Minibinder mutants against UPF0235 protein IRI77_36870

The binder covered a patch of strands and neighboring loops on the Bryobacterales UPF0235 protein IRI77_36870, where small hydrophobic side chains lay among polar and charged ones. It was a helical miniprotein of 67 residues. All structures and binding outcomes here were predicted by computer, and none was measured.

Target sequence (possibly one domain of the protein): MDLDALRNSLKTDGRLALQIRVIPKSPKTQWAGELGDGSLKVKLAAVPEKGKANEELIRFLAGEFGVRRQQVEIVAGATNPHKQVRIIA

Starting binder: SIKEIIKQIIRNLPRNQFRALLEALARQAKSPEDKKRVRRLFNYMFAYVEDEEKAEVIFSAYEELSQ

Computed backbone of the complex, before any changes:
């Protein structure tokens, strides 16, 4: 997984879309690797209830890409462990 | 440019035709390299889609491609 390439793509295009697979109930929110389909795994320090996990994911991604929370949107899969996220710079 | 053509398809193609196109792309992608290309295309579409129903169509087609 190459975070710098993703950050550069966001900077170049002004937008970035990510396929995220979340793993809730983790001790720490962190990247957990890349899957064969290009999805990125994220361990979340949050219970699996959709409001909590989604809030924690948005907080984490905003920090990782240096953007505000309102610049991160779950565009599909809000109630699914597989989520489509969009970041707008 | 190709990027502008993709944006026009997202905006202008009716929902049923949009779904049919994306499902066909996912079904026709056989090799690992073709699947990578189609996944990249679908992720690009997610960056620009405004219509909620079209966003769900892209998500469903992405899931089909991953099976």
């Amino acid at each position: 997984m190459d975070l710098d390439a993703l950050r550069n793509s966001l900077k170049t295009d002004g937008r970035l879309a990510l396929q995220i697979r979340v793993i809730p109930k983790s001790p720490k929110t962190q990247w957990a690797g890349e899957l064969g389909d290009g999805s990125l795994k994220v361990k979340l320090a949050a219970v699996p209830e959709k409001g909590k996990a989604n809030e924690e994911l948005i907080r984490f991604l905003a920090g990782e890409f240096g953007v505000r929370r309102q610049q991160v949107e779950i565009v599909a899969g809000a109630t699914n462990p597989h989520k489509q996220v969009r970041i707008i710079a | 440019s190709i990027k502008e053509i993709i944006k026009q398809i997202i905006r202008n193609l009716p929902r049923n035709q949009f779904r049919a196109l994306l499902e066909a792309l996912a079904r026709q992608a056989k090799s690992p390299e073709d699947k990578k290309r189609v996944r990249r295309l679908f992720n690009y579409m997610f960056a620009y889609v405004e219509d909620e129903e079209k966003a769900e169509v892209i998500f469903s087609a992405y899931e089909e491609l991953s099976q």

In the starting model, the binder's third helix and the following loop lay against target R15, D37, V75, Q84 and R86. Its fourth helix covered target Q19, D37, A76, G77 and H82. Each mutant was built on and compared with the working design, meaning the best one up to that point. All mutations were in the binder.

Mutant 1. V49->D changed a loop residue whose backbone hydrogen-bonded to target R86. The mutant underperformed in silico and was dropped. It could not be placed on the target with confidence, so its contacts were uncertain. Aspartate might seem a natural partner for arginine, but the original bond came from the backbone, and a charged side chain may have unsettled the loop that presented it.

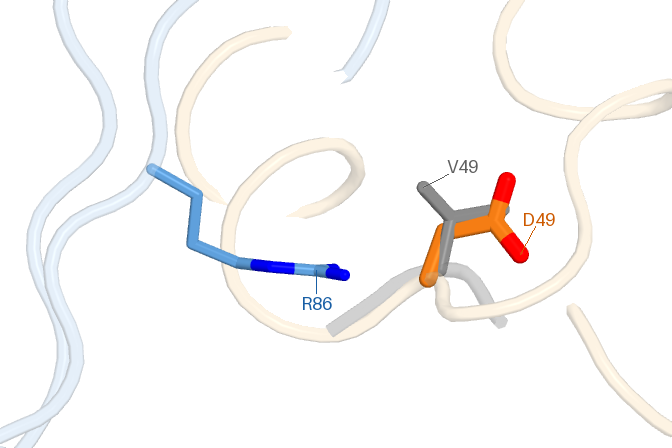
V49->D near target R86, with the mutant overlaid on the earlier pose, the old side chain in gray, the new one in orange and the target in blue. Each close-up shows one of several predicted models, with close polar atoms joined by dashes; a bond that most other predictions lack is treated as absent in the text.

Mutant 2. F59->Y added a hydroxyl to a fourth-helix ring that rested on target A76, G77 and H82. Computed binding rose sharply, and this became the working design. The tyrosine kept that packing, extended it to target Q84, and hydrogen-bonded to target N80 and the backbone of H82. Binder Y62 also came to rest on H82. The site apparently suited a flat ring with a polar tip.

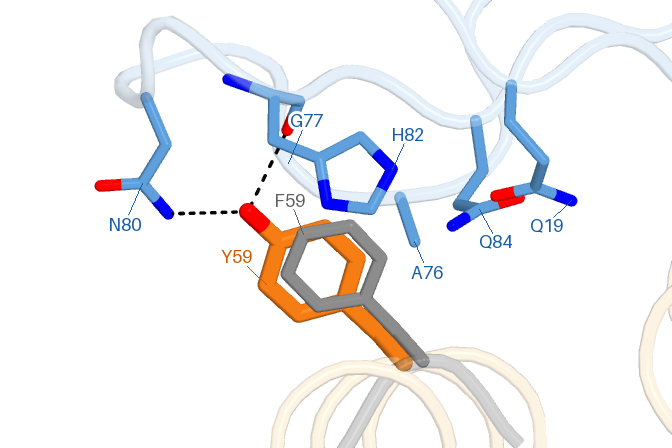
F59->Y with target Q19, A76, G77, N80, H82 and Q84.

Mutant 3. R39->Q replaced a third-helix arginine that lay against target D37. The mutant ranked worse, so arginine stayed. Glutamine only grazed D37, and probably lacked both the reach and the positive charge that suited this acidic loop.

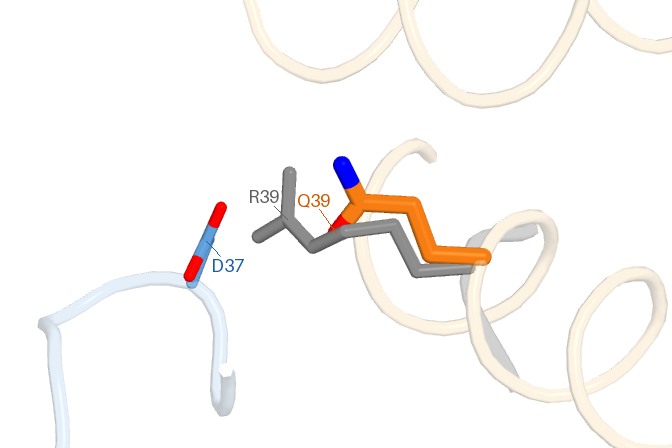
R39->Q with target D37.

Mutant 4. A55->F put a large ring in place of a fourth-helix alanine that made only faint contact with target V75 and A76. It was predicted to bind much more weakly and was rejected. The binder shifted, leaving the phenylalanine against target R21, I23, L35 and K41. Binder N43 and V49 lost their hydrogen bonds to target Q19 and R86, respectively, and binder Y59 left target G77. The ring probably did not fit in the original pose.

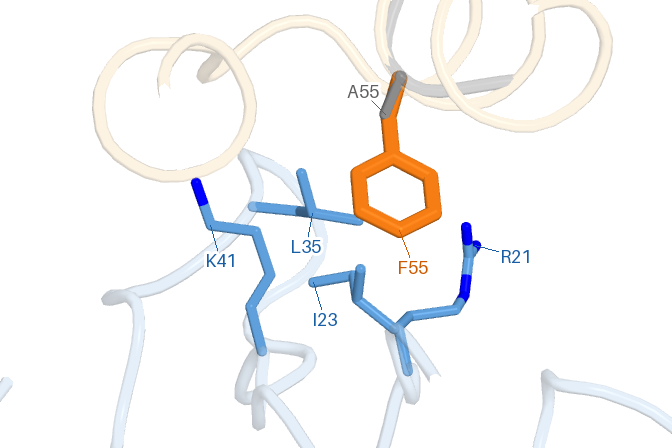
A55->F with target R21, I23, L35 and K41, the earlier binder overlaid on the new pose.

Mutant 5. F46->M altered a third-helix residue that sat on target V75 and Q84 and hydrogen-bonded through its backbone to target R86. The mutant outperformed the working design in silico and replaced it. Methionine preserved those contacts and also reached target A17. A flexible hydrophobic chain may have followed the strand surface more closely than a rigid ring.

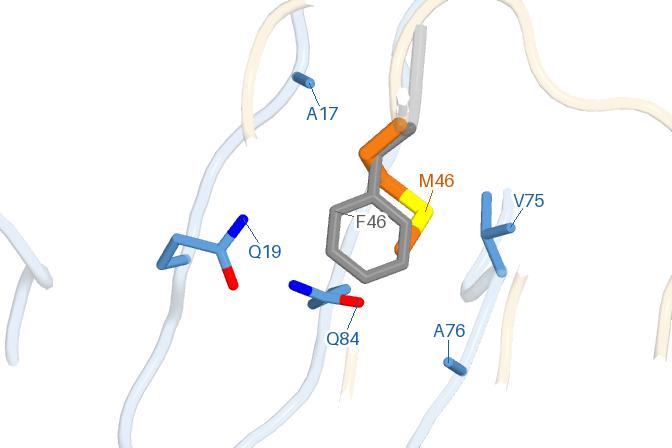
F46->M with target A17, Q19, V75, A76 and Q84.

Mutant 6. Y62->W enlarged a fourth-helix aromatic that packed against target Q19 and H82 and hydrogen-bonded to the backbone of target D37. Computed binding went up, and the mutation was carried forward. Tryptophan gave up the hydrogen bond but lay across Q19, D37 and H82. Binder E63 and S66 lost their packing against H82 and D37, respectively, yet the broader ring seemed to more than compensate.

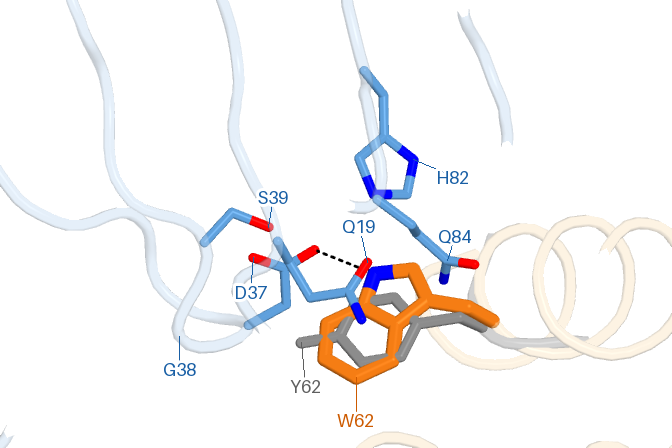
Y62->W with target Q19, D37, G38, S39, H82 and Q84.

Mutant 7. A55->E introduced an acid where alanine was just brushing target V75, A76 and Q84. The change was expected to hurt and was not kept. Glutamate packed against V75 and formed a salt bridge with target R86, while binder E50 paired with target R15. However, the backbone of binder A47 lost its hydrogen bond to R86. The new charge pairs apparently did not repay the cost of a longer side chain here.

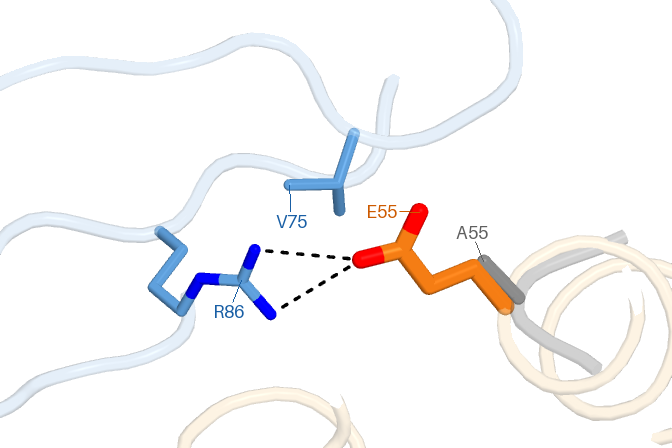
A55->E with target V75 and R86.

Mutant 8. M46->K placed a positive charge at the position covering target A17, V75 and Q84, whose backbone bonded to target R86. The mutant ranked far worse, and methionine was retained. No reliable binding pose emerged. Lysine resembles methionine in length and flexibility, so the likely trouble was burying its charge on a partly hydrophobic patch near R86.

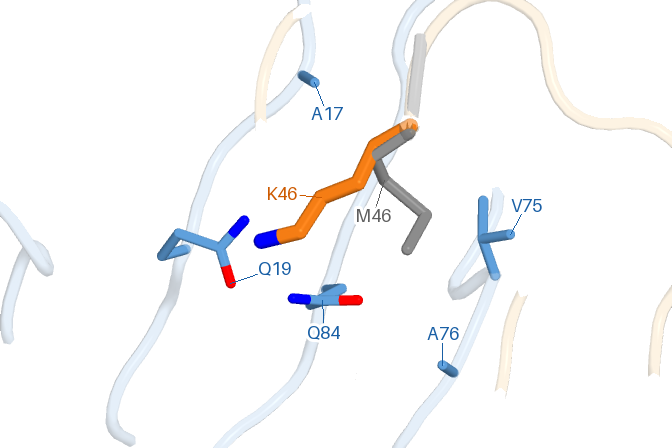
M46->K overlaid on the earlier pose, with target A17, Q19, V75, A76 and Q84.

Mutant 9. Y59->S removed the ring that lay on target A76, G77, H82 and Q84 and hydrogen-bonded to target N80 and H82. Computed binding fell steeply, so tyrosine stayed. Serine managed only a hydrogen bond to Q84. Binder S66 regained its packing on target D37, but binder A47 lost its backbone bond to target R86. The hydroxyl seemed useful mainly when a ring carried it into position and covered the surface beneath.

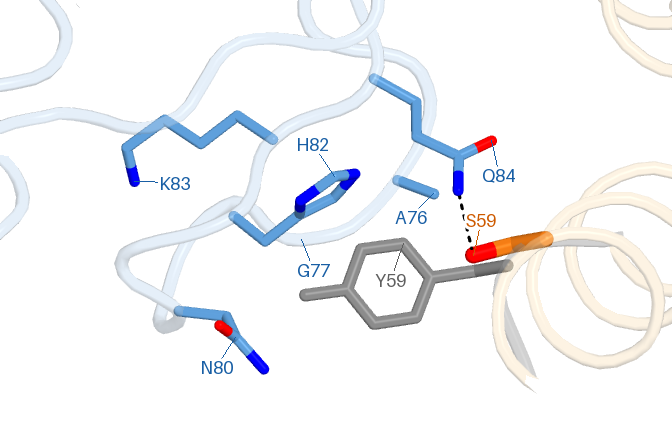
Y59->S with target A76, G77, N80, H82, K83 and Q84.

Mutant 10. A55->L gave a branched hydrophobic side chain to the position lightly touching target V75, A76 and Q84. This mutant was predicted to bind more weakly and was set aside. Leucine packed against V75, binder M46 reached target L18 and Q19, and binder E50 formed a salt bridge with target R15. These added contacts did not explain the decline. Since phenylalanine and glutamate had also fared worse than alanine, space at this position was probably limited.

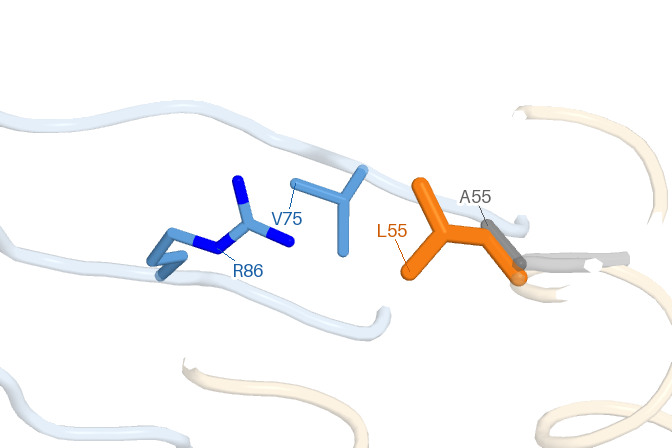
A55->L with target V75 and R86.

Mutant 11. W62->P exchanged the ring spanning target Q19, D37 and H82 for proline. It underperformed badly in silico and was discarded. Proline made no lasting contact with the target, and hydrogen bonds disappeared between binder N43 and target Q19, binder A47 and target R86, and binder E63 and target H82. Besides removing a broad packing surface, proline may have distorted the fourth helix, since it cannot donate a backbone hydrogen bond.

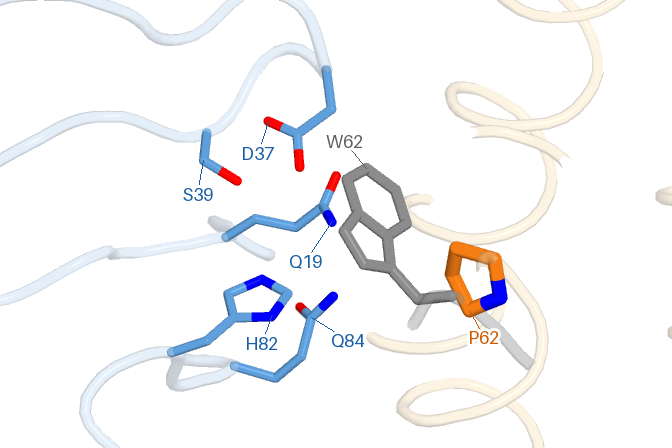
W62->P with target Q19, D37, S39, H82 and Q84.

Mutant 12. M46->R substituted arginine for the methionine lying on target A17, V75 and Q84 and bonded through its backbone to target R86. Predicted binding was far weaker, and the working design stood. As with lysine, the binder had no trustworthy placement. Methionine and phenylalanine had both been accommodated, which suggested that this site needed an uncharged, hydrophobic occupant.

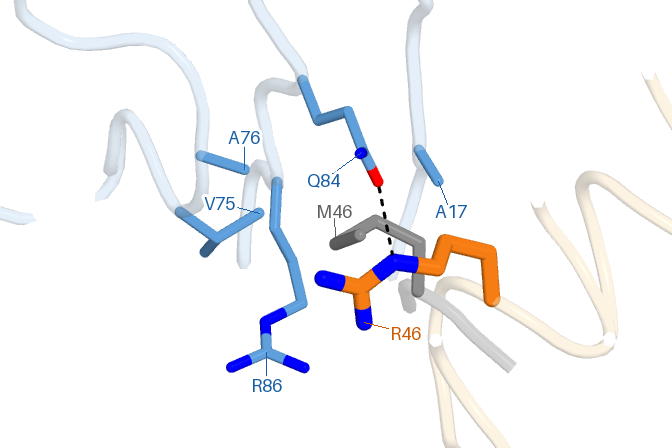
M46->R with target A17, V75, A76, Q84 and R86.

Mutant 13. A47->L + S66->N changed a third-helix alanine with backbone hydrogen bonds to target R15 and R86, and a fourth-helix serine hydrogen-bonded to target D37. The pair was predicted to bind more tightly, and both mutations entered the working design. Leucine kept the backbone bonds and added packing against target R15, L16 and A17, while asparagine rested on D37 without the hydrogen bond. Binder M46 traded contact with target V75 for V85. The extra coverage by leucine was a plausible cause, but neither mutation was tried alone.

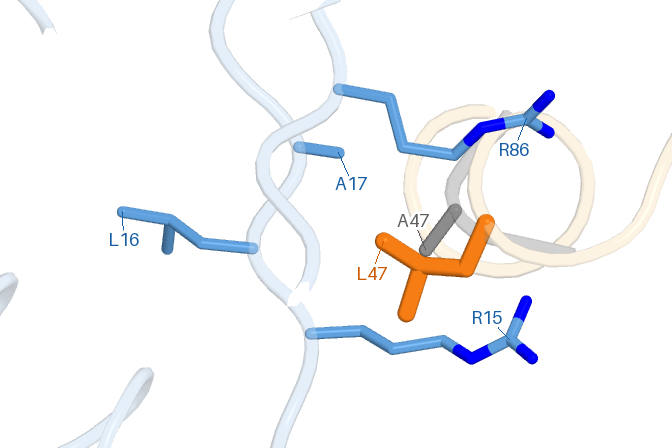
A47->L with target R15, L16, A17 and R86.

Mutant 14. L47->E put an acid in place of the leucine that covered target R15, L16 and A17 and made backbone bonds to target R15 and R86. Computed binding dropped a long way, and leucine was kept. Glutamate retained the backbone bonds and the packing on R15 and A17, but lost L16 and sat close to the like-charged target D13. Binder N43 and M46 lost their packing on target A17 and V85, respectively. Salt bridges from binder K3 to target D13 and binder E63 to target R21 did not rescue the mutant. Repulsion and poorer hydrophobic packing probably both contributed.

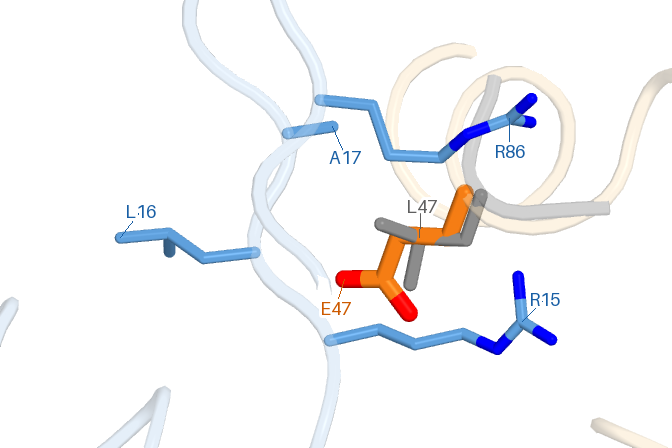
L47->E with target R15, L16, A17 and R86.

Mutant 15. Y48->F + E56->Q removed the hydroxyl from a third-helix ring lying on target R15 and neutralized a fourth-helix acid that skimmed target A76 and G77. The mutant ranked about the same, and neither mutation was adopted. Phenylalanine still lay on R15, and glutamine remained just as peripheral. Neither the hydroxyl nor the charge appeared important, although opposing effects could have canceled.

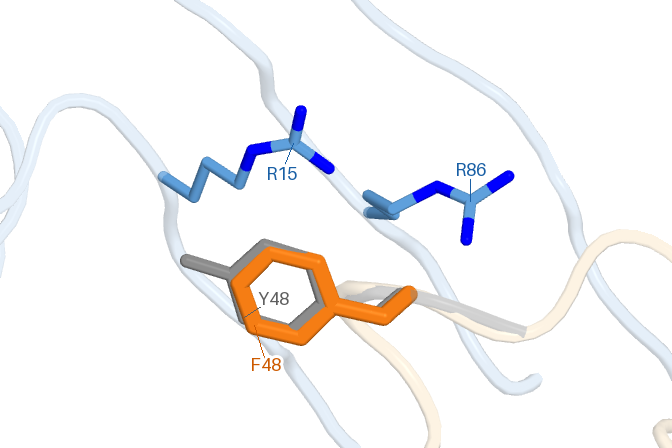
Y48->F with target R15 and R86.

Mutant 16. E52->K reversed the charge of a fourth-helix residue that had no consistent contact with the target. Computed binding was essentially unchanged, so glutamate remained. Lysine also stayed clear of the target, which probably explained why the charge mattered so little.

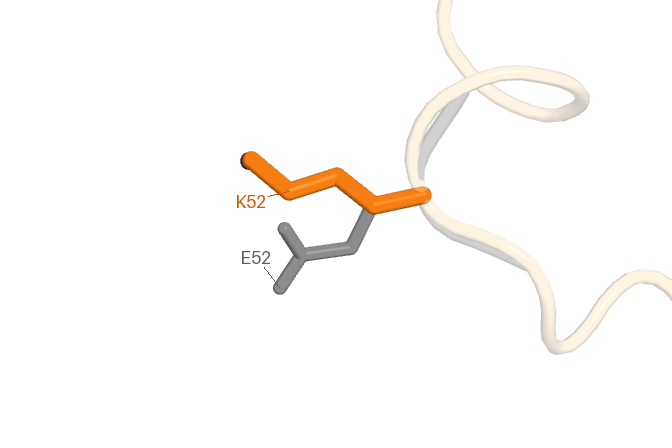
E52->K, with no target residue near enough to be drawn.

The best design overall was mutant 13, which carried F46->M + A47->L + F59->Y + Y62->W + S66->N. It ranked far better than the starting binder, and its interface was predicted with confidence.

Final binder: SIKEIIKQIIRNLPRNQFRALLEALARQAKSPEDKKRVRRLFNYMMLYVEDEEKAEVIYSAWEELNQ

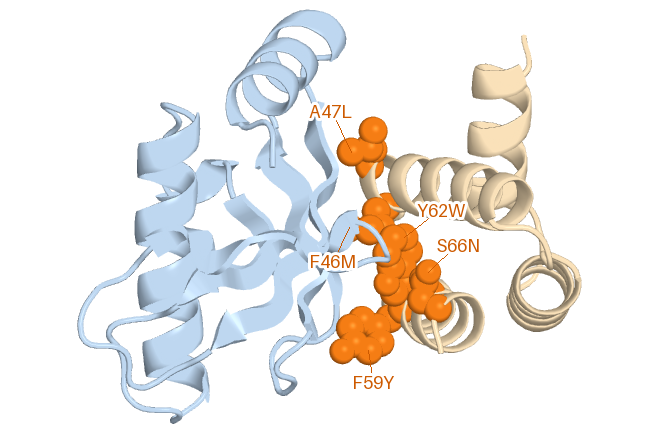
The whole final complex, with the target in pale blue, the binder in pale orange and the side chains that differ from the start as orange spheres.

Overall, the predictions favored hydrophobic side chains over the target's strands: a flexible methionine at binder position 46 against target A17, Q84 and V85, and leucine at 47 (introduced together with N66) against target R15, L16 and A17. Backbone hydrogen bonds from binder residues 46, 47 and 49 to target R86, and from 47 to R15, accompanied that packing. On the fourth helix they favored aromatics, with tyrosine at 59 to cover target A76 and G77 and bond to N80 and H82, and tryptophan at 62 to span target Q19, D37 and H82. Arginine was preferred to glutamine at 39 beside target D37, and alanine to every larger residue tried at 55. The changes to avoid, by these predictions, were positive charge at 46, an acid at 47 or 49, bulk at 55 even when it added contacts, and loss of the ring at 59 or 62.